The binder, a nanobody, covers a mostly helical surface of triosephosphate isomerase from Fokinia. Helices from near the two ends of the target chain lie together here beside a short loop, presenting a mixture of nonpolar and charged side chains.

Target sequence: MIRDFFVIANWKMSGSLLFIQQMNTFIASWQEIKDVAFRKNSVRIKIVICPPHPYISSLHDVITSLDSDLLYLGAQDCSKYENGSYTGEVSAKALKEFGCSYVILGHQERRQMHENHDIITQKIEVAKKYDIVTIQCVNDHDIQDKVALSGDIIAYEPAQHIGATECESMDKISSITQLVKSTEKRKVIYGGAVNSDNVHLLYQITELDGILVGRSSLDYTEFTRLLYNVA

Starting nanobody: QVQLQESGGGLVQPGGSLRLSCAASGRTSSDNPMSWFRQAPGKEREFVATALWDIGLMFYADSVQGRFTVSRDNAKNTVYLQMNSLKPEDTAVYYCAIYALDSSGRYRRYWGQGTQVTVSS

In silico complex, binder last:
């Protein structure tokens, strides 16, 4: 059977017009990698690139130049408000209009600044109204406290592994994945120190639907190698 | 407009060697990955080898692993397929291919015209 495997590339506050202009070789290499992955292991690698919002339009141009349905555009956040006089907010409607089909919500970095679970739930609701696939980030405390899981994709990111050099143990990632899936049918991905050296181990967790990658997505050589090593 | 031209095909005895060349012209980066495919009579075109120059990684179909090697000469904008220990089942038209932007800014796969390789005694 065919396995879908998500690779969410969260650029955080990084990226540049130059970085986008230099994507041609990466795009070409990834076209070869996706064909090998499907042919060899029956896996469809689905890439979602989540740039800072000012780069969404430029990235949309690159994605629409492809005759492929395996490279997608995501937002790093959206407003809890559908519309209105909210200076600085970016609506889910606008993000959809500019080509975003995914959104990361409740990332720990935003939660550390000002977000709570009620706000995140409201954002999920609004994003779903505009047919944007929601990626809800959770950590160990959220799972222990049984925080409501309403996102389409649940991204498990234990706080001690975000920005760290080593990822969480495969046994724990597998156990958390099974736990989250036991209550409702949903997609689960893992984030935290994912790189080209360890991604193959994450793929061996058969119930895991993908990964969320930060630092390793901001170097085309490393990201290409990571994608090759998935299967 | 990207154009690819293969050369170096021919008739060779089993166990022999051939070196195929693929010269590229037009709008292409020297770092764009390069693939070789082949098509035997009555069969579908099948993958042979790919070079991911940007990460220094080459991978091959199981049927040619250890016998075929991809290399390049950036000064000549040319990619090579060294084929050793050739077998009758390697008989096919060999095509090189790249993935690149066309003049309208869209990515597409470009194919060469093909070069015949025949392995028989």
């Amino acid at each position: 059977m065919i396995r879908d495997f998500f690779v969410i590339a969260n650029w955080k506050m990084s990226g540049s017009l130059l970085f986008i202009q230099q994507m041609n070789t990466f795009i070409a290499s990834w076209q070869e990698i996706k064909d090998v992955a499907f042919r060899k292991n029956s896996v469809r690698i689905k890439i979602v690139i989540c740039p800072p919002h000012p780069y969404i339009s430029s990235l949309h141009d690159v994605i629409t130049s492809l005759d492929s349905d395996l490279l997608y555009l995501g937002a790093q956040d959206c407003s809890k408000y559908e519309n209105g006089s909210y200076t600085g907010e970016v609506s889910a409607k606008a993000l959809k209009e500019f080509g975003c089909s995914y959104v990361i919500l409740g990332h720990q970095e935003r939660r550390q600044m000002h977000e709570n679970h009620d706000i995140i739930t409201q954002k999920i609701e609004v994003a779903k109204k505009y047919d944007i696939v929601t990626i809800q980030c959770v950590n160990d405390h959220d799972i222990q406290d049984k925080v409501a899981l309403s996102g389409d994709i649940i991204a498990y990111e234990p706080a001690q592994h975000i920005g760290a050099t080593e990822c969480e143990s495969m046994d724990k990632i597998s156990s958390i994945t099974q736990l989250v899936k036991s209550t409702e049918k949903r997609k689960v991905i893992y984030g935290g120190a994912v790189n080209s050296d360890n991604v193959h181990l994450l793929y061996q967790i058969t119930e895991l639907d993908g990964i969320l990658v930060g630092r390793s997505s901001l170097d085309y050589t490393e990201f290409t190698r990571l994608l090759y090593n998935v299967a | 407009q990207v154009q690819l031209q293969e050369s170096g095909g021919g008739l060779v005895q089993p166990g022999g060697s051939l070196r195929l060349s693929c010269a590229a012209s037009g709008r292409t980066s020297s770092d764009n990955p390069m693939s070789w495919f082949r098509q035997a009579p009555g069969k579908e075109r099948e993958f042979v080898a790919t070079a991911l120059w940007d990460i220094g990684l080459m991978f091959y179909a199981d049927s040619v692993q250890g016998r075929f090697t991809v290399s390049r000469d950036n000064a000549k904008n040319t990619v090579y397929l060294q084929m050793n220990s050739l077998k009758p089942e390697d008989t096919a038209v060999y095509y090189c291919a790249i993935y690149a932007l066309d003049s309208s800014g869209r990515y597409r796969r470009y194919w060469g015209q093909g070069t015949q390789v025949t392995v028989s005694s």

Residues are numbered sequentially along each chain, not by an antibody scheme. Every structure and change in binding described here is computed, not measured. Each variant is made from the best design so far and compared with it.

## Variant 1: S29Y/N32S

In CDR1, the binder's Ser29 grazes target Thr25, and its Asn32 grazes target Thr25 and Ala28. For S29Y/N32S, the predicted verdict is a large loss. The variant cannot be placed reliably on the target, so contacts offer no explanation and neither mutation can be singled out. The starting design stays.

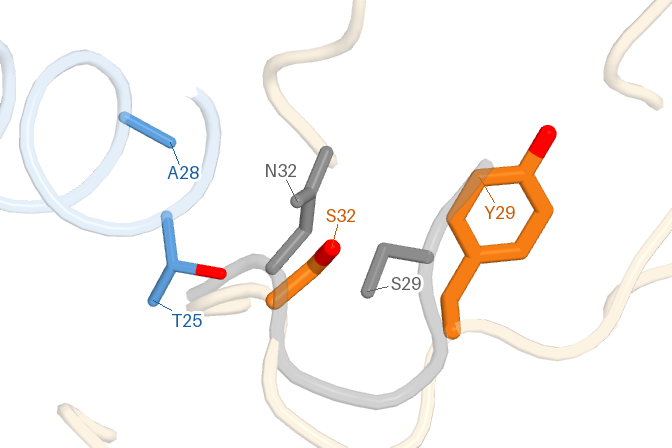
S29Y/N32S is shown near target Thr25 and Ala28, with old side chains gray, new ones orange and target residues blue. The close-ups each come from a single predicted structure, whose polar contacts are dashed; some don't hold up in repeat predictions, and the text doesn't count them.

## Variant 2: D31T/I55Q

Binder Asp31 only brushes target Thr25, whereas Ile55 in CDR2 packs against target Thr221, Thr224 and Arg225 and makes a backbone hydrogen bond to that arginine. In a word, the prediction for D31T/I55Q is worse, and by a wide margin. No dependable pose emerges. Polar glutamine may be a poor substitute for isoleucine's nonpolar packing, though D31T could also contribute.

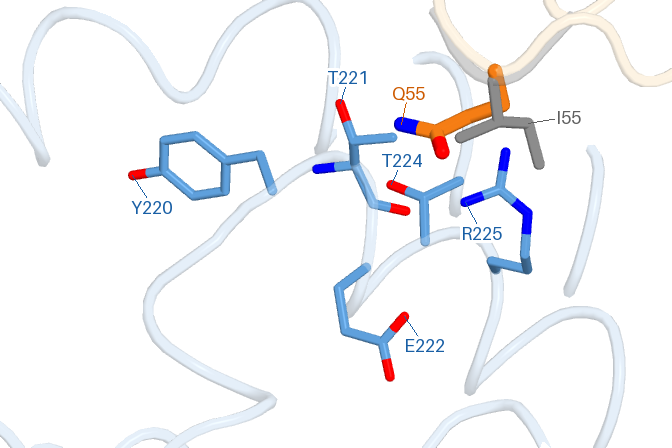
I55Q is laid onto the earlier design's pose, beside target Thr221, Thr224 and Arg225.

## Variant 3: F59V

Phe59 in CDR2 rests against target Val36 and Tyr228. When F59V is tried, modelled binding rises, and the mutation is carried forward.

Valine keeps both partners. Elsewhere, binder Leu52 gains packing against target Tyr228 and binder Tyr99 a hydrogen bond to target Asp67, while binder Thr50 loses its packing against target Glu32 and binder Arg109 its salt bridge to target Asp35. The smaller side chain may let CDR2 settle more comfortably around the target's tyrosine.

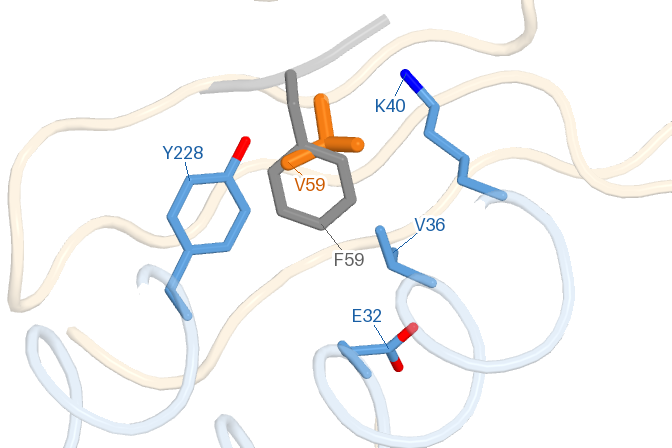
F59V is shown with target Glu32, Val36, Lys40 and Tyr228.

## Variant 4: G105P

Gly105 in CDR3 makes only glancing contact with target Ser65. The G105P change seems to do little to predicted binding and is not kept. Proline's contact is just as marginal, and the loop apparently tolerates its more restricted backbone.

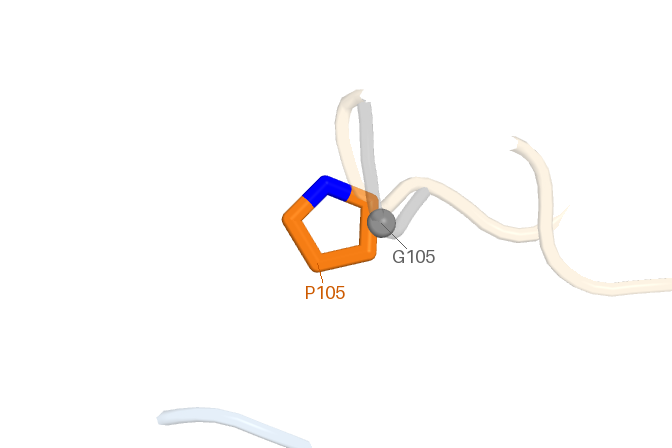
G105P is shown with no target residue close enough to draw.

## Variant 5: P33L

Pro33 in CDR1 sits against target Ala28, Ser29 and Glu32. P33L is evaluated for its effect on binding, and the computed call is strongly unfavorable. No reliable complex is obtained. A reasonable inference is that the compact proline ring fits closely against the helix and shapes the loop, whereas leucine needs more room and imposes less order.

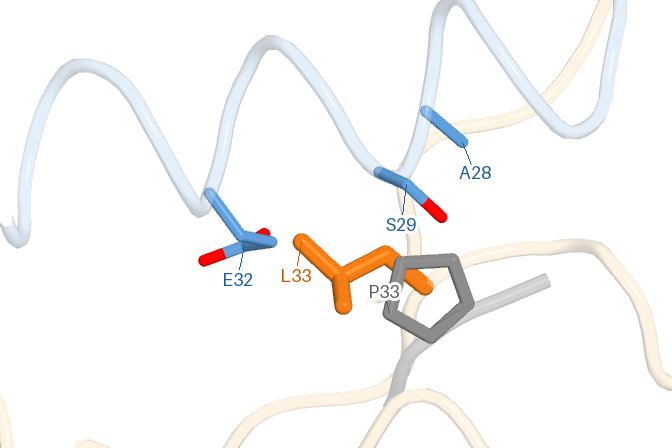
P33L is laid onto the earlier design's pose, beside target Ala28, Ser29 and Glu32.

## Variant 6: D54L

Asp54 in CDR2 contacts target Thr25 and forms a hydrogen bond with target Ser29. Carrying D54L, the binder is predicted to improve on the best design so far, so the mutation joins F59V.

Leucine gives up the hydrogen bond but packs against target Thr25, Thr221 and Thr224. Threonine carries a methyl group as well as a hydroxyl, so this patch may suit a hydrocarbon better than a charge that is costly to strip of water. Binder Ile55 also reaches target Tyr228 and binder Arg109 regains target Asp35, while binder Leu52 loses its packing against target Ser29.

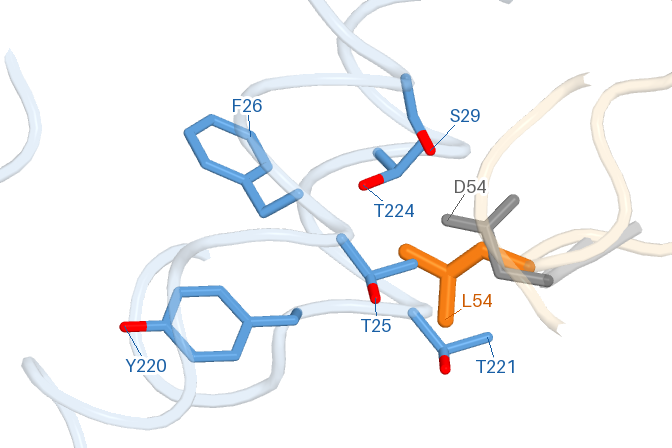
D54L is shown with target Thr25, Ser29, Thr221 and Thr224.

## Variant 7: G105I

Binder Gly105 still just grazes target Ser65. For G105I, the predicted verdict is neutral, and glycine stays. Isoleucine, like proline, scarcely reaches the serine, suggesting that this position is too peripheral for added bulk to matter.

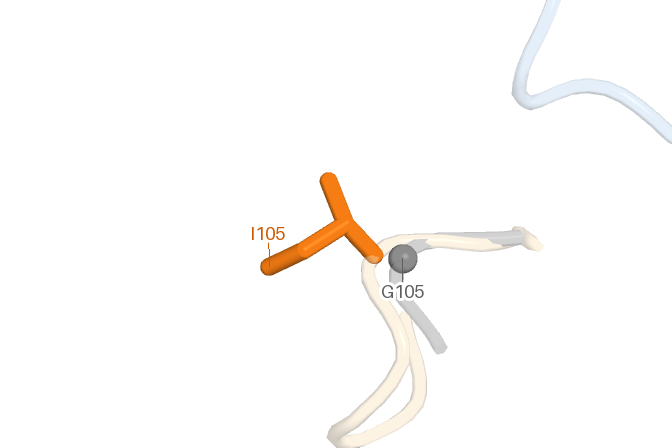
G105I is shown with no target residue near enough to include.

## Variant 8: L52N/Y107L

Binder Leu52 lies against target Ile33 and Tyr228. Tyr107 in CDR3 packs against target Asn24, Ile27, Ser65 and Leu66, with a hydrogen bond to Asn24 and a backbone-to-backbone one with Ser65. Summed up briefly, the prediction for L52N/Y107L is much worse.

Asn52 keeps target Tyr228 and forms a hydrogen bond with target Ser29, but loses Ile33. Leu107 retains only target Ile27 and Leu66, and a few contacts shift elsewhere. Lost packing and the missing CDR3 hydrogen bonds probably outweigh the gains, although the two mutations cannot be separated.

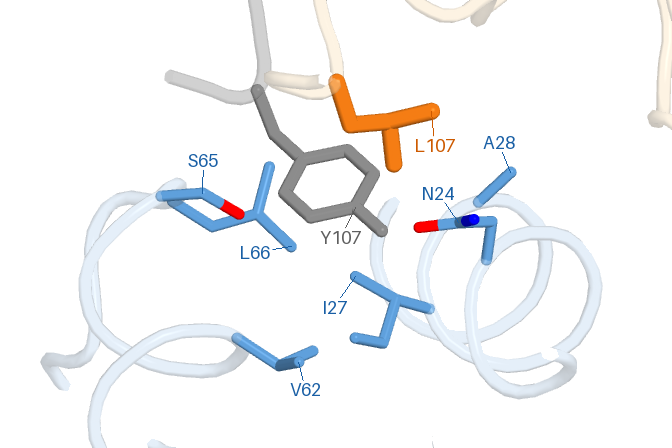
Y107L is shown with target Asn24, Ile27, Ser65 and Leu66.

## Variant 9: L52M

Here binder Leu52, which contacts target Ile33 and Tyr228, is mutated alone. When L52M is tried, modelled binding drops. Methionine keeps both partners and adds target Glu32, so lost contacts do not explain the result. Its longer, more flexible chain may cost more to hold in place.

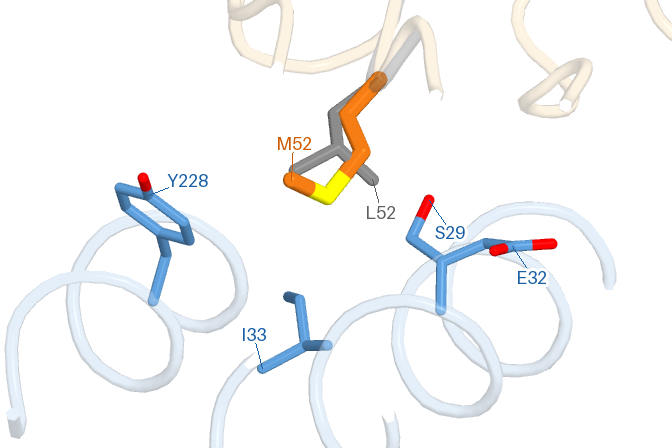
L52M is shown with target Ser29, Glu32, Ile33 and Tyr228.

## Variant 10: S35D

Binder Ser35 forms a hydrogen bond with target Glu32. The S35D change seems to hurt predicted binding. Aspartate puts a negative charge close to the glutamate, probably turning a favorable interaction into a repulsive one.

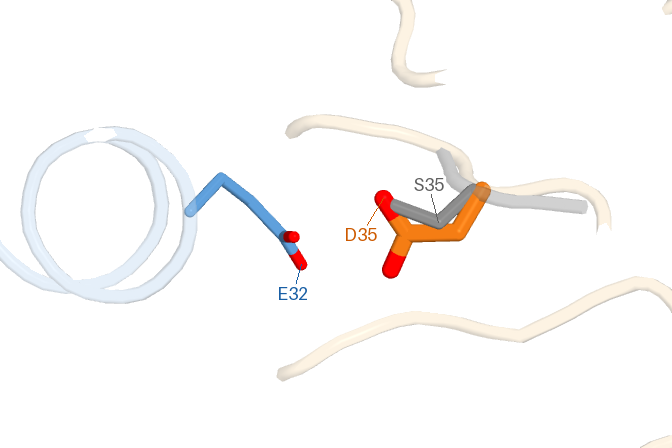
S35D is shown with target Glu32.

## Variant 11: L52I/L57R

Binder Leu52 and Leu57 both lean on target Tyr228, and Leu52 also meets target Ile33. L52I/L57R is evaluated, and the computed call on binding is favorable. Both mutations are carried forward.

The new residues keep the same partners, so the contacts leave the gain unexplained. Isoleucine's branching may fit better, or arginine may lie well against the aromatic ring while exposing its charge to water. Neither mutation can take the credit alone.

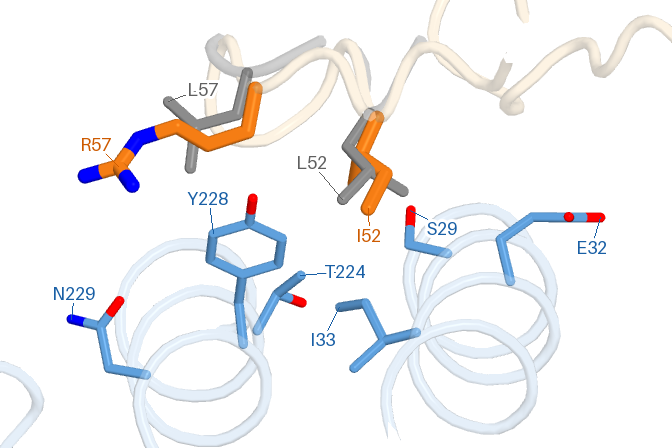
L52I/L57R is shown with target residues including Ile33, Tyr228 and Asn229.

## Variant 12: R57P/V59T

Binder Arg57 contacts target Tyr228, and binder Val59 contacts target Val36 and Tyr228. Carrying R57P/V59T, the binder is predicted to be severely impaired relative to the best design so far. Its placement is too uncertain to assign contacts. Proline might distort the CDR2 backbone, and threonine brings a hydroxyl to a largely nonpolar contact; either could be responsible.

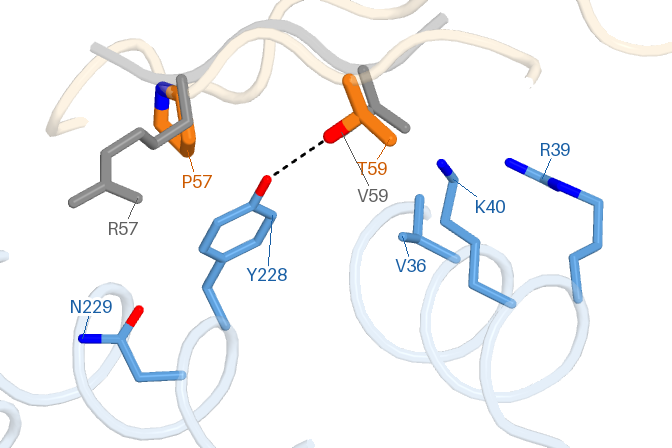
R57P/V59T is shown with target residues including Val36, Lys40 and Tyr228.

## Variant 13: I52V/Y99H

Binder Ile52 packs against target Ile33 and Tyr228, while Tyr99 in CDR3 now lies against target Ile27, Gln31 and Leu70. For I52V/Y99H, the predicted verdict is a large loss.

Val52 no longer reaches target Tyr228. His99 keeps target Gln31 but trades Ile27 and Leu70 for Ala28. A hydrogen bond forms between binder Thr50 and target Glu32, while one between binder Ser29 and target Thr25 disappears. Both smaller side chains surrender hydrophobic packing, a likely cause whose shares are unknown.

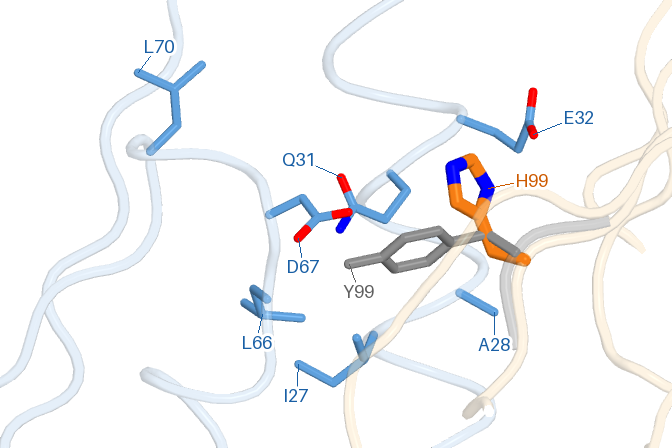
Y99H is shown with target Ile27, Ala28, Gln31 and Leu70.

## Variant 14: R57H/Y107R

Binder Arg57 rests on target Tyr228, and binder Tyr107 spans target Asn24, Ile27, Ser65 and Leu66. In a word, the prediction for R57H/Y107R is worse.

His57 still meets target Tyr228. Arg107 forms hydrogen bonds with target Asn24 and Ser65 but packs only against Ile27 and Leu66. Binder Ser29, Asn32 and Asp62 also lose contacts with target Thr25, Ala28 and Lys40, respectively. Hydrogen bonding may not replace the fit of an aromatic ring, though R57H could share the blame.

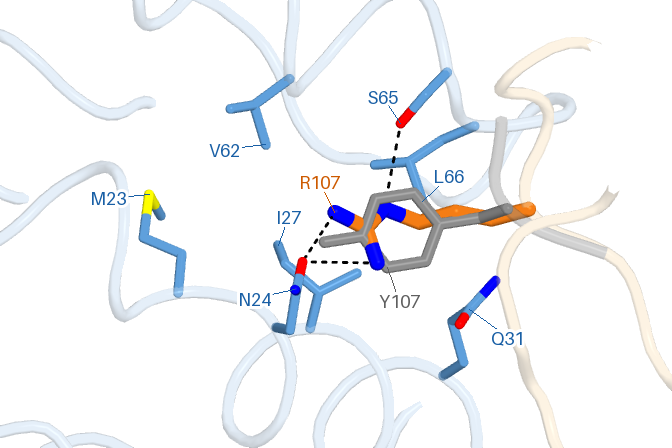
Y107R is shown with target Asn24, Ile27, Ser65 and Leu66.

## Variant 15: T50D

Thr50 in CDR2 lightly touches target Glu32 and Val36. When T50D is tried, modelled binding drops sharply.

Aspartate gains a salt bridge with target Arg39 but presses its negative charge against target Glu32, which loses its hydrogen bond to binder Ser35. Binder Asn32 and Asp62 lose their respective contacts with target Ala28 and Lys40. As with S35D, repulsion from the glutamate is the likely cause.

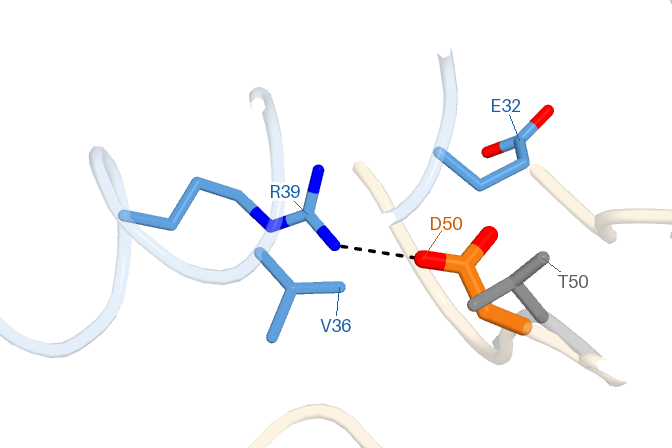
T50D is shown with target Glu32, Val36 and Arg39.

## What the target favors

The best design overall is variant 11, which carries L52I/D54L/L57R/F59V, all in CDR2. It has a confidently modelled interface and is predicted to bind far better than the starting nanobody.

Final sequence: QVQLQESGGGLVQPGGSLRLSCAASGRTSSDNPMSWFRQAPGKEREFVATAIWLIGRMVYADSVQGRFTVSRDNAKNTVYLQMNSLKPEDTAVYYCAIYALDSSGRYRRYWGQGTQVTVSS

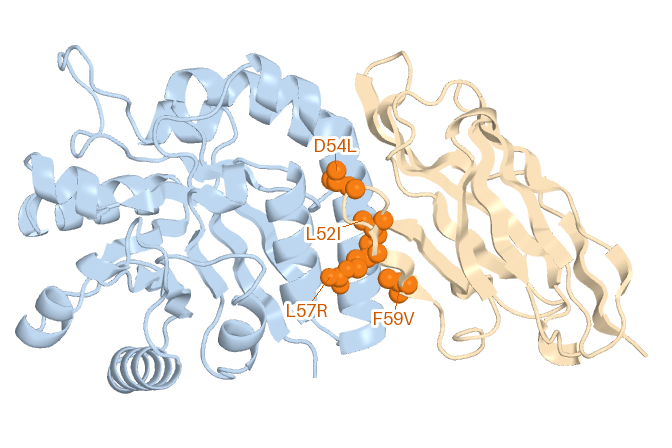
The whole final complex is shown with the target pale blue, the binder pale orange and side chains that differ from the start as orange spheres.

The predictions favor branched, nonpolar side chains in CDR2: Leu54 against target Thr25, Thr221 and Thr224, and Ile52, Ile55 and Val59 around target Tyr228. Binder Arg57 meets the same ring, although it and Ile52 are supported only as a pair. In CDR1, they favor keeping compact Pro33. In CDR3, they favor Tyr99 and Tyr107 against target Ile27 and the neighboring loop, on evidence from double mutations, while position 105 gains nothing from proline or isoleucine.

The target's charges are met by complementary partners in the model: binder Ser35 forms a hydrogen bond with target Glu32, binder Arg109 pairs with target Glu32 and Asp35, and framework Asp62 pairs with target Lys40. The predictions argue against methionine at binder position 52, leucine at 33, and acidic side chains at 35 or 50, where they would face the target's Glu32.